# Mutating an antibody Fv against a bacterial repeat domain-containing protein

The target is a bacterial repeat domain-containing protein: MWLNWSDSGAISHTVAPTTNKTYTATFKTQYHLTMTHGTGGTVSPMSGWKNGGTAISISAMPASGFSFTNWNGSGTGSYSGSNNPASITMGGPITETATFTHN

The starting Fv, numbered sequentially along each chain: VH: EVKLEESGGGLVQAGGSMKLSCVASGFTFSVKFMNWVRQSPEKGLEWVAEILAKNQNYATHYAESVKGRFSISRDDSRSTVYLQMNNLRAEDTGIYYCTRYEFEGSKMKYYWGQGTSVTVSS VL: DIVLTQSPASLAVSPGQRATISCRPSESLDGGYFYFLNWFQQKPGQPPKLLIYAASKLESGVPARFTGSGSGTDFSLNIHPMEEDDIAMYFCQQTQYIPYTFGGGTKLEIK

Predicted structure:
């Protein structure tokens, strides 16, 4: 027997021997965001699955003695360029790589 | 020095239209995204819209509350971002700021204009 | 949309004492190495002023009595010792996801 849950897009089950409850499952397309960086800094957010269509801020933080150079992005909705932060929109799988240059 | 200066606010009747401008200086405007944020006593601070730079095809995003009624645009030759506001409602009343932020190294710089006041009367 | 629940809505603190303001996002902010969570101070007739960025980093020119902390779904701003100059509205903001969202604000007063 198939049940649907309606709980802000979450799936959950309540076990109650005498209670019937209508549950609605909602599924959202997700794409993987891969965040990488070269030597000399770090990036945010972490790599992970993101809801399709979501606009996300990405930022690079150079380590002491380094400067942020650019993003090199691939995938639908990615960003390539020198903006920090930059905005991306999850139109498919995205990889974003930050490059840093030693001062 | 980065400067953002909004203009074009004032009194407008509900259902009317108004266009705001924000003139920017002190940075390379053409490669930066820009935002509008508004503030009212009832709703506090509310992000309204953003427009990306040319290399992302000037893509736009809107708060759900203004989608279909507001249009953000920019003129890179004038270093100016605009907000066209149509079918105005009382809840659109507030101070409208243009904003942006960036990281200079590991430090954030967050820039706000002084704001322009919009009053929508019924 | 990420809702930022700020508490309390109003707070009165005696000079020299500690003020603590809470900001709770409706979803965990995925910061990895740093969080996309900022704190602003706003005095009447002025635009907001950045105090804290990346949850805990102090903006240049902001007194060390302001500290930010927290992670995930639970962030706070501490002011210690409280001074009269700190009477203002305070807002948290997340910039991880568009739409960018703000907390409802906290009015800080002298007791």
């Amino acid at each position: 027997m198939w049940l649907n849950w309606s709980d802000s897009g979450a799936i959950s089950h309540t076990v109650a021997p005498t209670t019937n409850k209508t549950y609605t499952a909602t599924f959202k397309t997700q794409y993987h965001l891969t965040m990488t960086h070269g030597t000399g800094g770090t990036v945010s957010p972490m790599s992970g699955w993101k809801n399709g269509g979501t606009a996300i801020s990405i930022s690079a933080m150079p380590a002491s003695g380094f400067s942020f150079t650019n993003w090199n992005g691939s995938g639908t909705g990615s960003y390539s360029g020198s903006n920090n932060p930059a905005s991306i929109t999850m139109g498919g799988p995205i990889t974003e790589t930050a490059t840093f240059t030693h001062n | 020095e980065v400067k953002l200066e909004e203009s074009g606010g004032g009194l407008v009747q509900a259902g009317g239209s108004m266009k705001l401008s924000c003139v920017a200086s002190g940075f390379t405007f053409s490669v930066k995204f820009m935002n509008w944020v508004r503030q009212s006593p009832e709703k506090g601070l509310e992000w309204v819209a953003e427009i990306l730079a040319k290399n992302q095809n000037y893509a736009t995003h809107y708060a759900e509350s203004v989608k279909g009624r507001f249009s953000i645009s920019r003129d890179d030759s004038r270093s100016t971002v605009y907000l066209q506001m149509n079918n105005l409602r009382a809840e659109d009343t507030g101070i409208y700021y243009c904003t942006r932020y960036e990281f200079e190294g590991s430090k954030m710089k967050y820039y706000w204009g002084q704001g322009t006041s919009v009053t929508v009367s019924s | 949309d990420i809702v930022l629940t700020q508490s309390p809505a109003s707070l009165a603190v005696s000079p020299g004492q500690r003020a603590t303001i809470s900001c709770r996002p409706s979803e965990s902010l995925d910061g990895g190495y740093f969080y996309f969570l900022n704190w602003f101070q706003q005095k009447p007739g002025q635009p907001p002023k950045l105090l804290i960025y990346a949850a805990s980093k102090l903006e240049s020119g902001v007194p060390a009595r302001f500290t930010g902390s927290g992670s995930g779904t639970d962030f706070s701003l501490n002011i210690h010792p409280m001074e009269e100059d700190d009477i203002a509205m305070y807002f948290c903001q997340q910039t991880q996801y568009i739409p960018y969202t703000f907390g409802g604000g906290t009015k800080l007063e002298i007791k």

All structures and binding effects described here come from computational prediction rather than measurement.

Variant 1. With light D30F, the predicted interaction with the target is weakened. Asp30 in CDR-L1 forms a salt bridge with target Lys50, whereas phenylalanine rests against target Met46. Light Phe34 and Phe36 also lose contacts, suggesting that the bulky ring disturbs how the loop sits. The starting Fv remains the parent sequence.

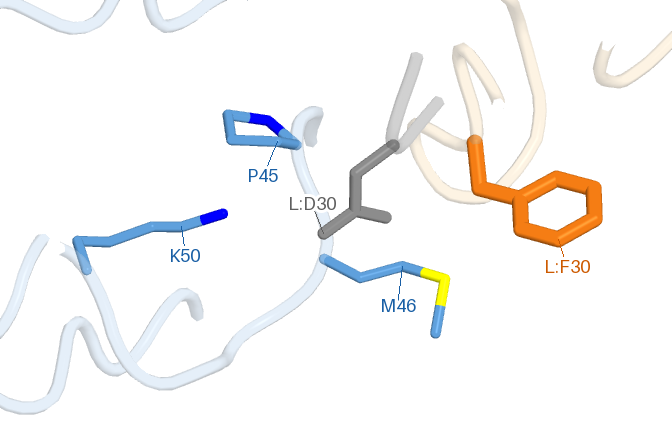
Light D30F beside target Pro45, Met46 and Lys50, with the old side chain gray, the new one orange and target residues blue. In every panel, a dashed line is a polar contact in that particular model; the text goes by what most predictions agree on, which may be fewer bonds.

Variant 2. The heavy F33M variant is expected to bind on par with the parent sequence. Phe33 in CDR-H1 lies against target Pro85, which methionine only grazes, and light Gln96 loses some contact too. The ring therefore seems to contribute little. The mutation is not kept.

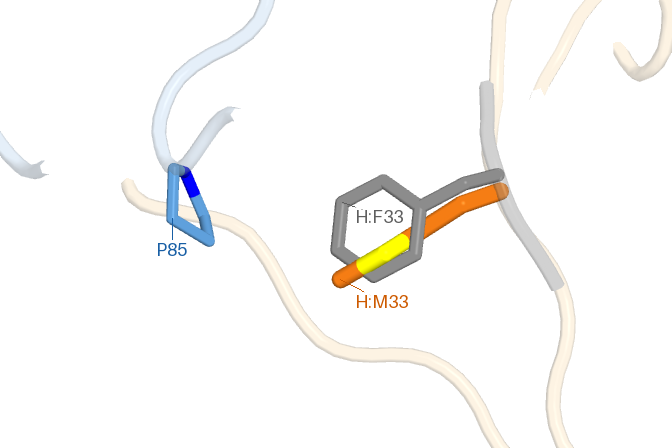
Heavy F33M beside target Pro85.

Variant 3. When light G32L is applied, predicted binding weakens sharply. Gly32 in CDR-L1 only brushes target Met46, and the leucine variant cannot be placed reliably, so its contacts offer no explanation. The loop may need glycine's small size or backbone freedom. Glycine stays.

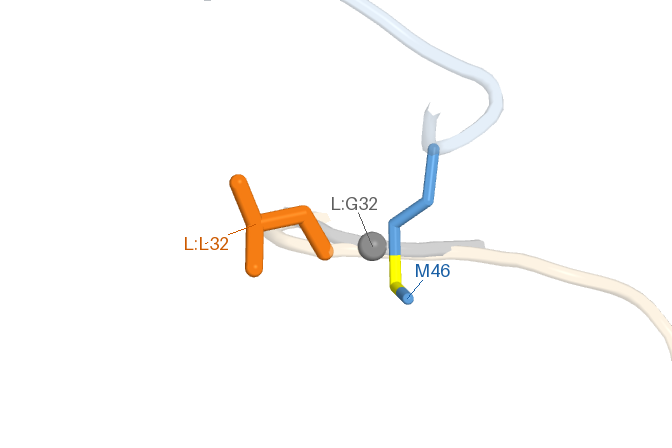
Light G32L beside target Met46.

Variant 4. With light Y33N and light I98A together, the modelled interaction is strengthened. In CDR-L1, Tyr33 simply leans on target Thr42, while asparagine adds hydrogen bonds to that residue and the target Val43 backbone. In CDR-L3, Ala98 gives up isoleucine's packing against target Ala55 but keeps the backbone hydrogen bond. The new polar contacts may outweigh packing lost here and in CDR-H3, though neither mutation is tested alone. Both enter the parent sequence.

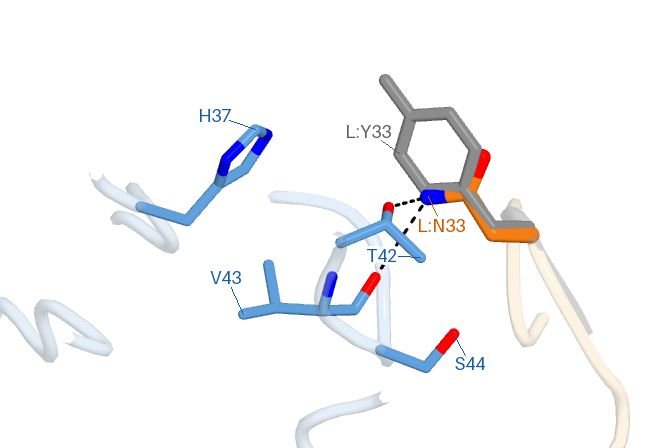
Light Y33N beside target His37, Thr42, Val43 and Ser44.

Variant 5. The heavy F33K variant is predicted to show stronger binding than the parent sequence. Phe33 now only skims target Asn83 and Pro85, whereas lysine donates a hydrogen bond to target Ser87. A long polar side chain may suit this spot better than a loosely seated ring. Light Asn33 also trades its hydrogen bond to target Thr42 for one to Ser44. The mutation is carried forward.

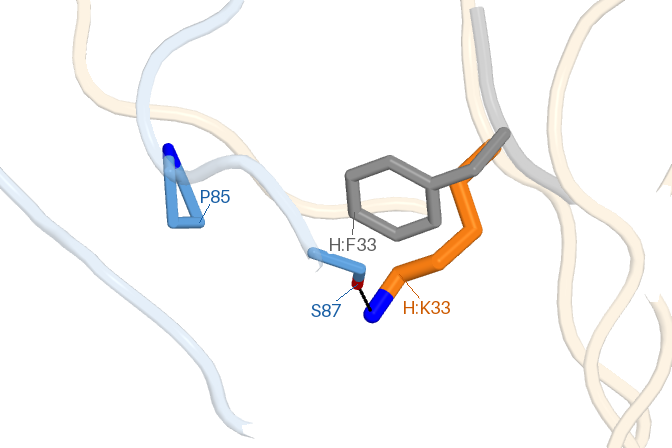
Heavy F33K beside target Pro85 and Ser87.

Variant 6. When heavy N55F and light F36Y are applied, computed binding weakens greatly. In CDR-H2, Phe55 settles against target Tyr79, which asparagine hardly reaches. In CDR-L1, Phe36 covers target Ser44, Pro45, Ser57, Ile58 and Ser59; tyrosine loses the proline but hydrogen-bonds to the serines. Burying its hydroxyl may cost more than those bonds repay, although either mutation could be responsible. Both are dropped.

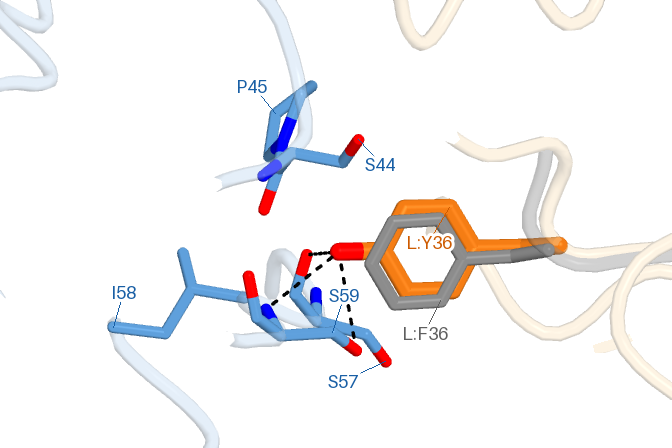
Light F36Y among target Ser44, Pro45, Ser57, Ile58 and Ser59.

Variant 7. With heavy Q56L and light F34Y, the predicted interaction is severely weakened. Gln56 in CDR-H2 meets target Tyr79 and hydrogen-bonds to the target Ser87 backbone, while Phe34 in CDR-L1 spans target Val43, Ser44, Ser59 and Met61. No dependable model of the mutant complex emerges, leaving the cause unresolved. The parent sequence stands.

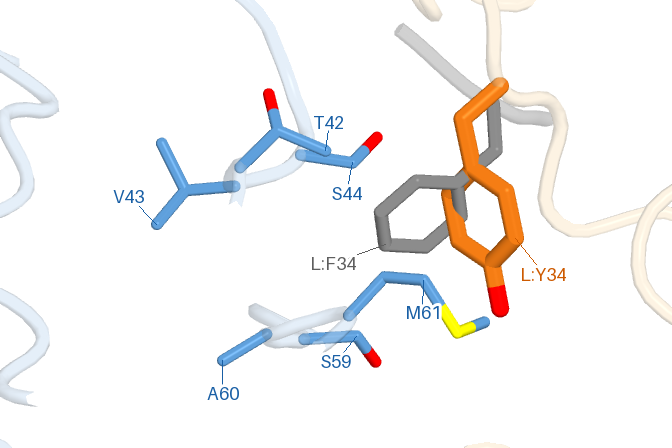
Light F34Y near target Val43, Ser44, Ser59 and Met61.

Variant 8. The light F36K variant is predicted to show weaker binding than the parent sequence. Lysine hydrogen-bonds to target Ser44, Ser57 and Ser59 but loses the ring's contact with target Pro45 and Ile58. Backbone hydrogen bonds from light Asn33 and Thr95 also disappear. A charge is costly to remove from water, which probably makes it a poor fit here. Phenylalanine stays.

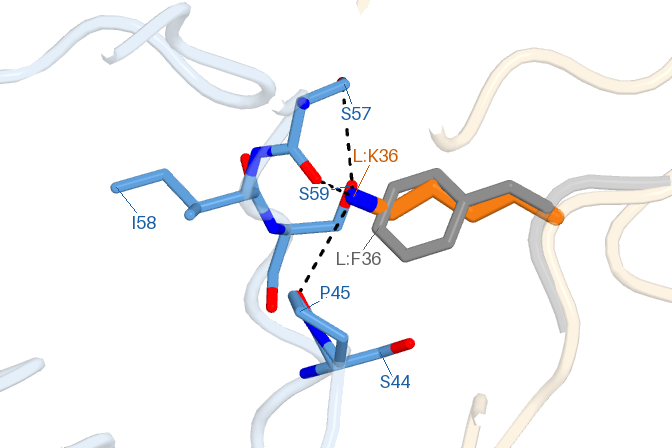
Light F36K among target Ser44, Pro45, Ser57, Ile58 and Ser59.

Variant 9. When light Q96Y is applied, binding is predicted to strengthen. Like glutamine, this CDR-L3 tyrosine touches target Pro45 and pairs backbone to backbone with target Ser57. It gives up a side-chain bond to that serine, but reaches target Ile56 and replaces light Tyr97 in hydrogen-bonding to target Lys50. A ring with a polar tip plausibly suits this nonpolar patch bordered by a charge. The mutation joins the parent sequence.

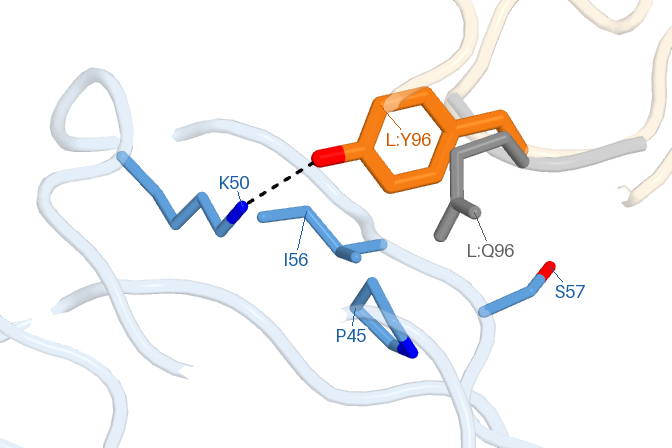
Light Q96Y beside target Pro45, Lys50, Ile56 and Ser57.

Variant 10. With heavy E102S, the modelled interaction is preserved. Both glutamate and serine at this CDR-H3 position make only glancing contact with target Asn84 and Pro85, so the charge appears dispensable. Light Phe34 loses its packing against target Ser44 at no evident cost. The parent sequence is unchanged.

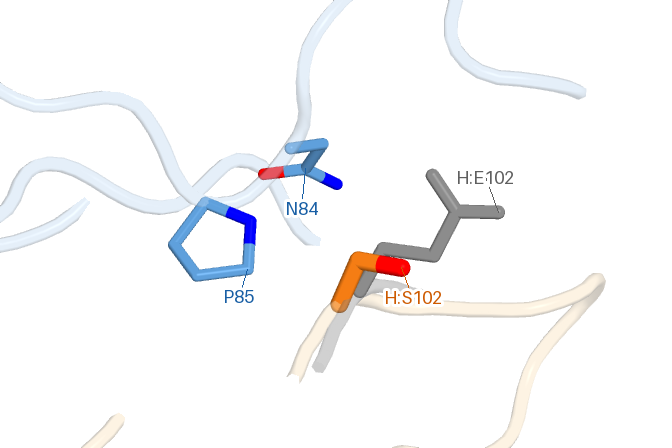
Heavy E102S near target Asn84 and Pro85.

Variant 11. The light D30S variant is expected to bind about as well as the parent sequence. Serine loses the salt bridge to target Lys50 and finds no lasting partner. Nearby CDR-L1 contacts loosen, while heavy Lys32, heavy His61 and light Tyr35 gain others, perhaps compensating. This suggests that variant 1 suffers more from added bulk than from lost charge. Aspartate stays.

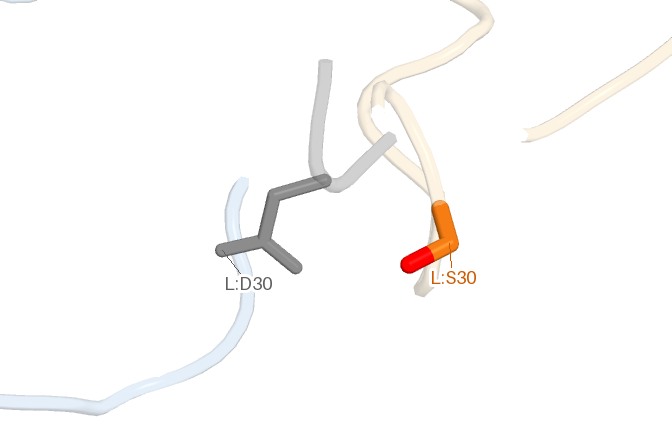
Light D30S, with the previous binder overlaid on the new pose.

Variant 12. When heavy Y101H and heavy F103Y are applied, predicted binding weakens. Both CDR-H3 positions keep their partners: 101 lies against target Pro85, and 103 against target Met61, Asn84 and Pro85, with its backbone hydrogen bond intact. The contacts do not explain the decline, and neither mutation is kept.

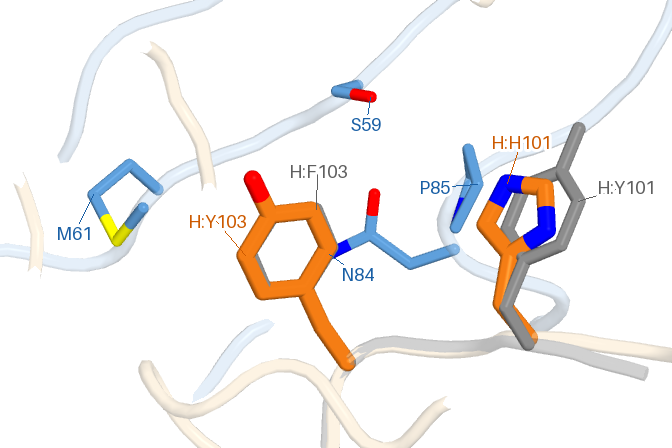
Heavy Y101H and F103Y near target Ser59, Met61, Asn84 and Pro85.

Variant 13. With heavy Q56M and heavy F103Y, the computed interaction is preserved. Methionine loses glutamine's hydrogen bond to the target Ser87 backbone but lies along target Ser78 and Tyr79. Heavy Tyr103 again keeps phenylalanine's contacts. This casts suspicion on Y101H in variant 12, unless Q56M masks a cost of F103Y here. The parent sequence is retained.

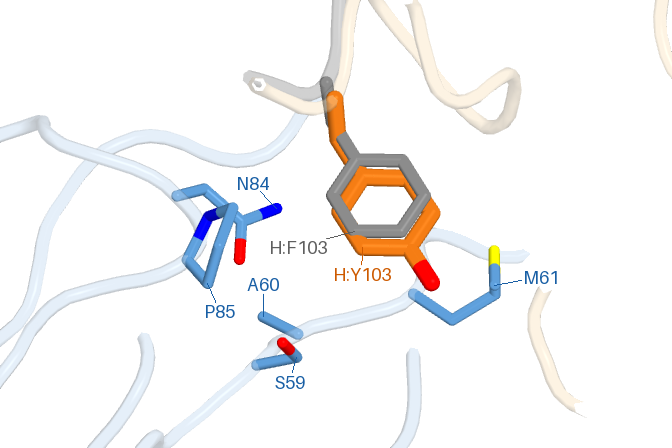
Heavy F103Y near target Ser59, Ala60, Met61, Asn84 and Pro85.

Variant 14. The variant combining light F36S and light Y100M is expected to show far weaker binding than the parent sequence. Serine reduces phenylalanine's broad footprint to a faint touch on target Ser44. In CDR-L3, Met100 loses tyrosine's already marginal contacts, and light Tyr97 no longer rests on target Thr54 and Ile56. Lost packing at light 36 is the likelier cause, though it is not isolated. Both mutations are discarded.

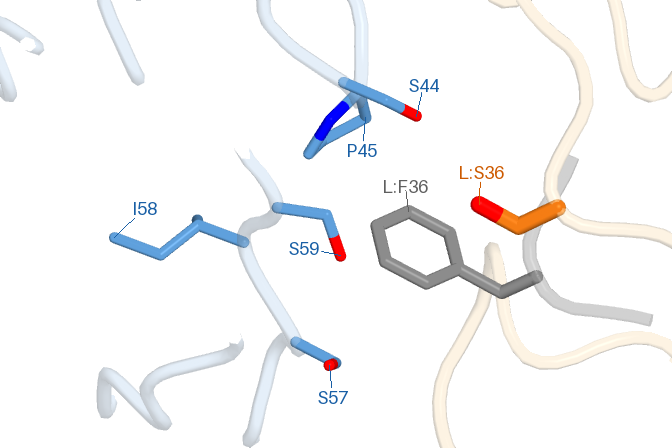
Light F36S near target Ser44, Pro45, Ser57, Ile58 and Ser59.

Variant 15. When light F36L is applied, predicted binding persists essentially unchanged. Of phenylalanine's partners, leucine retains only target Ser59, while neighbors adjust: light Tyr96 moves its hydrogen bond from target Lys50 to Ser44, and light Asp30 pairs with the target Met46 backbone. Nonpolar bulk thus seems to matter more here than aromaticity. The mutation is not adopted.

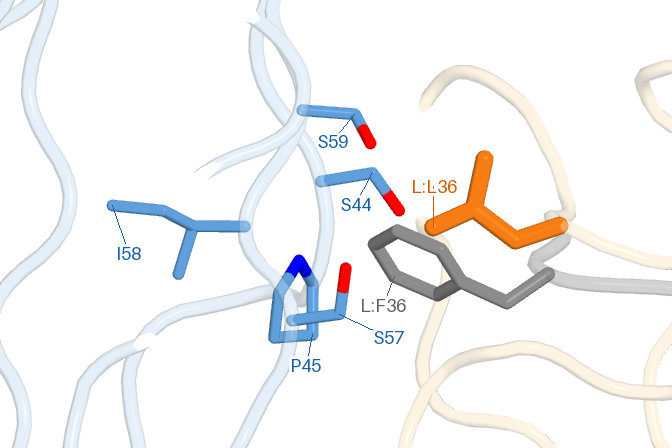
Light F36L near target Ser44, Pro45, Ser57, Ile58 and Ser59.

The best design overall is variant 9, which carries heavy F33K and light Y33N, Q96Y and I98A. Its interface is modelled with confidence, and its predicted binding is far better than that of the starting Fv.

Its sequence: VH: EVKLEESGGGLVQAGGSMKLSCVASGFTFSVKKMNWVRQSPEKGLEWVAEILAKNQNYATHYAESVKGRFSISRDDSRSTVYLQMNNLRAEDTGIYYCTRYEFEGSKMKYYWGQGTSVTVSS VL: DIVLTQSPASLAVSPGQRATISCRPSESLDGGNFYFLNWFQQKPGQPPKLLIYAASKLESGVPARFTGSGSGTDFSLNIHPMEEDDIAMYFCQQTYYAPYTFGGGTKLEIK

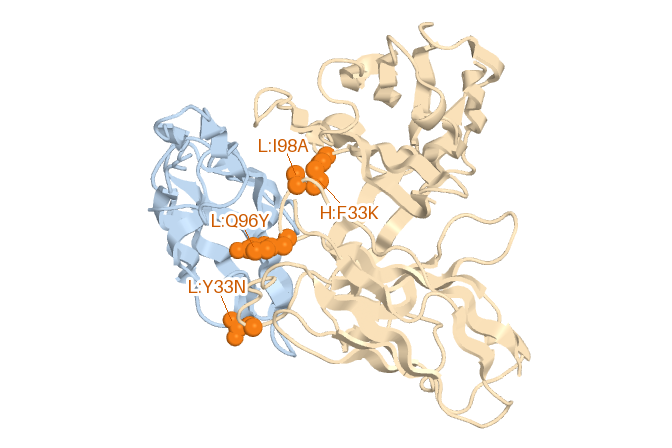
The final complex, with the target pale blue, the binder pale orange and the mutated side chains as orange spheres.

The predictions favor a binder whose light chain covers target residues 42–45 and 54–61. Light Phe34 and a sizeable nonpolar residue at light 36 supply packing, while the backbones of light 95, 96 and 98 hydrogen-bond to target Ser57 and Ala55. Tyrosine is favored at light 96, as is the pairing of light Asn33 with Ala98. On the heavy chain, aromatic Tyr101 and Phe103 cover target Pro85, and Gln56 reaches target Tyr79 and Ser87. Lysine is preferred at heavy 33, although its hydrogen bond to target Ser87 is not among the final model's contacts.

The predictions disfavor phenylalanine at light 30, leucine in place of light Gly32 and a positive charge at light 36. Paired mutations also suggest avoiding hydroxyl-bearing residues at light 36, histidine at heavy 101, and heavy Leu56 combined with light Tyr34. Additional hydrogen bonds appear most useful where they leave the central nonpolar packing intact.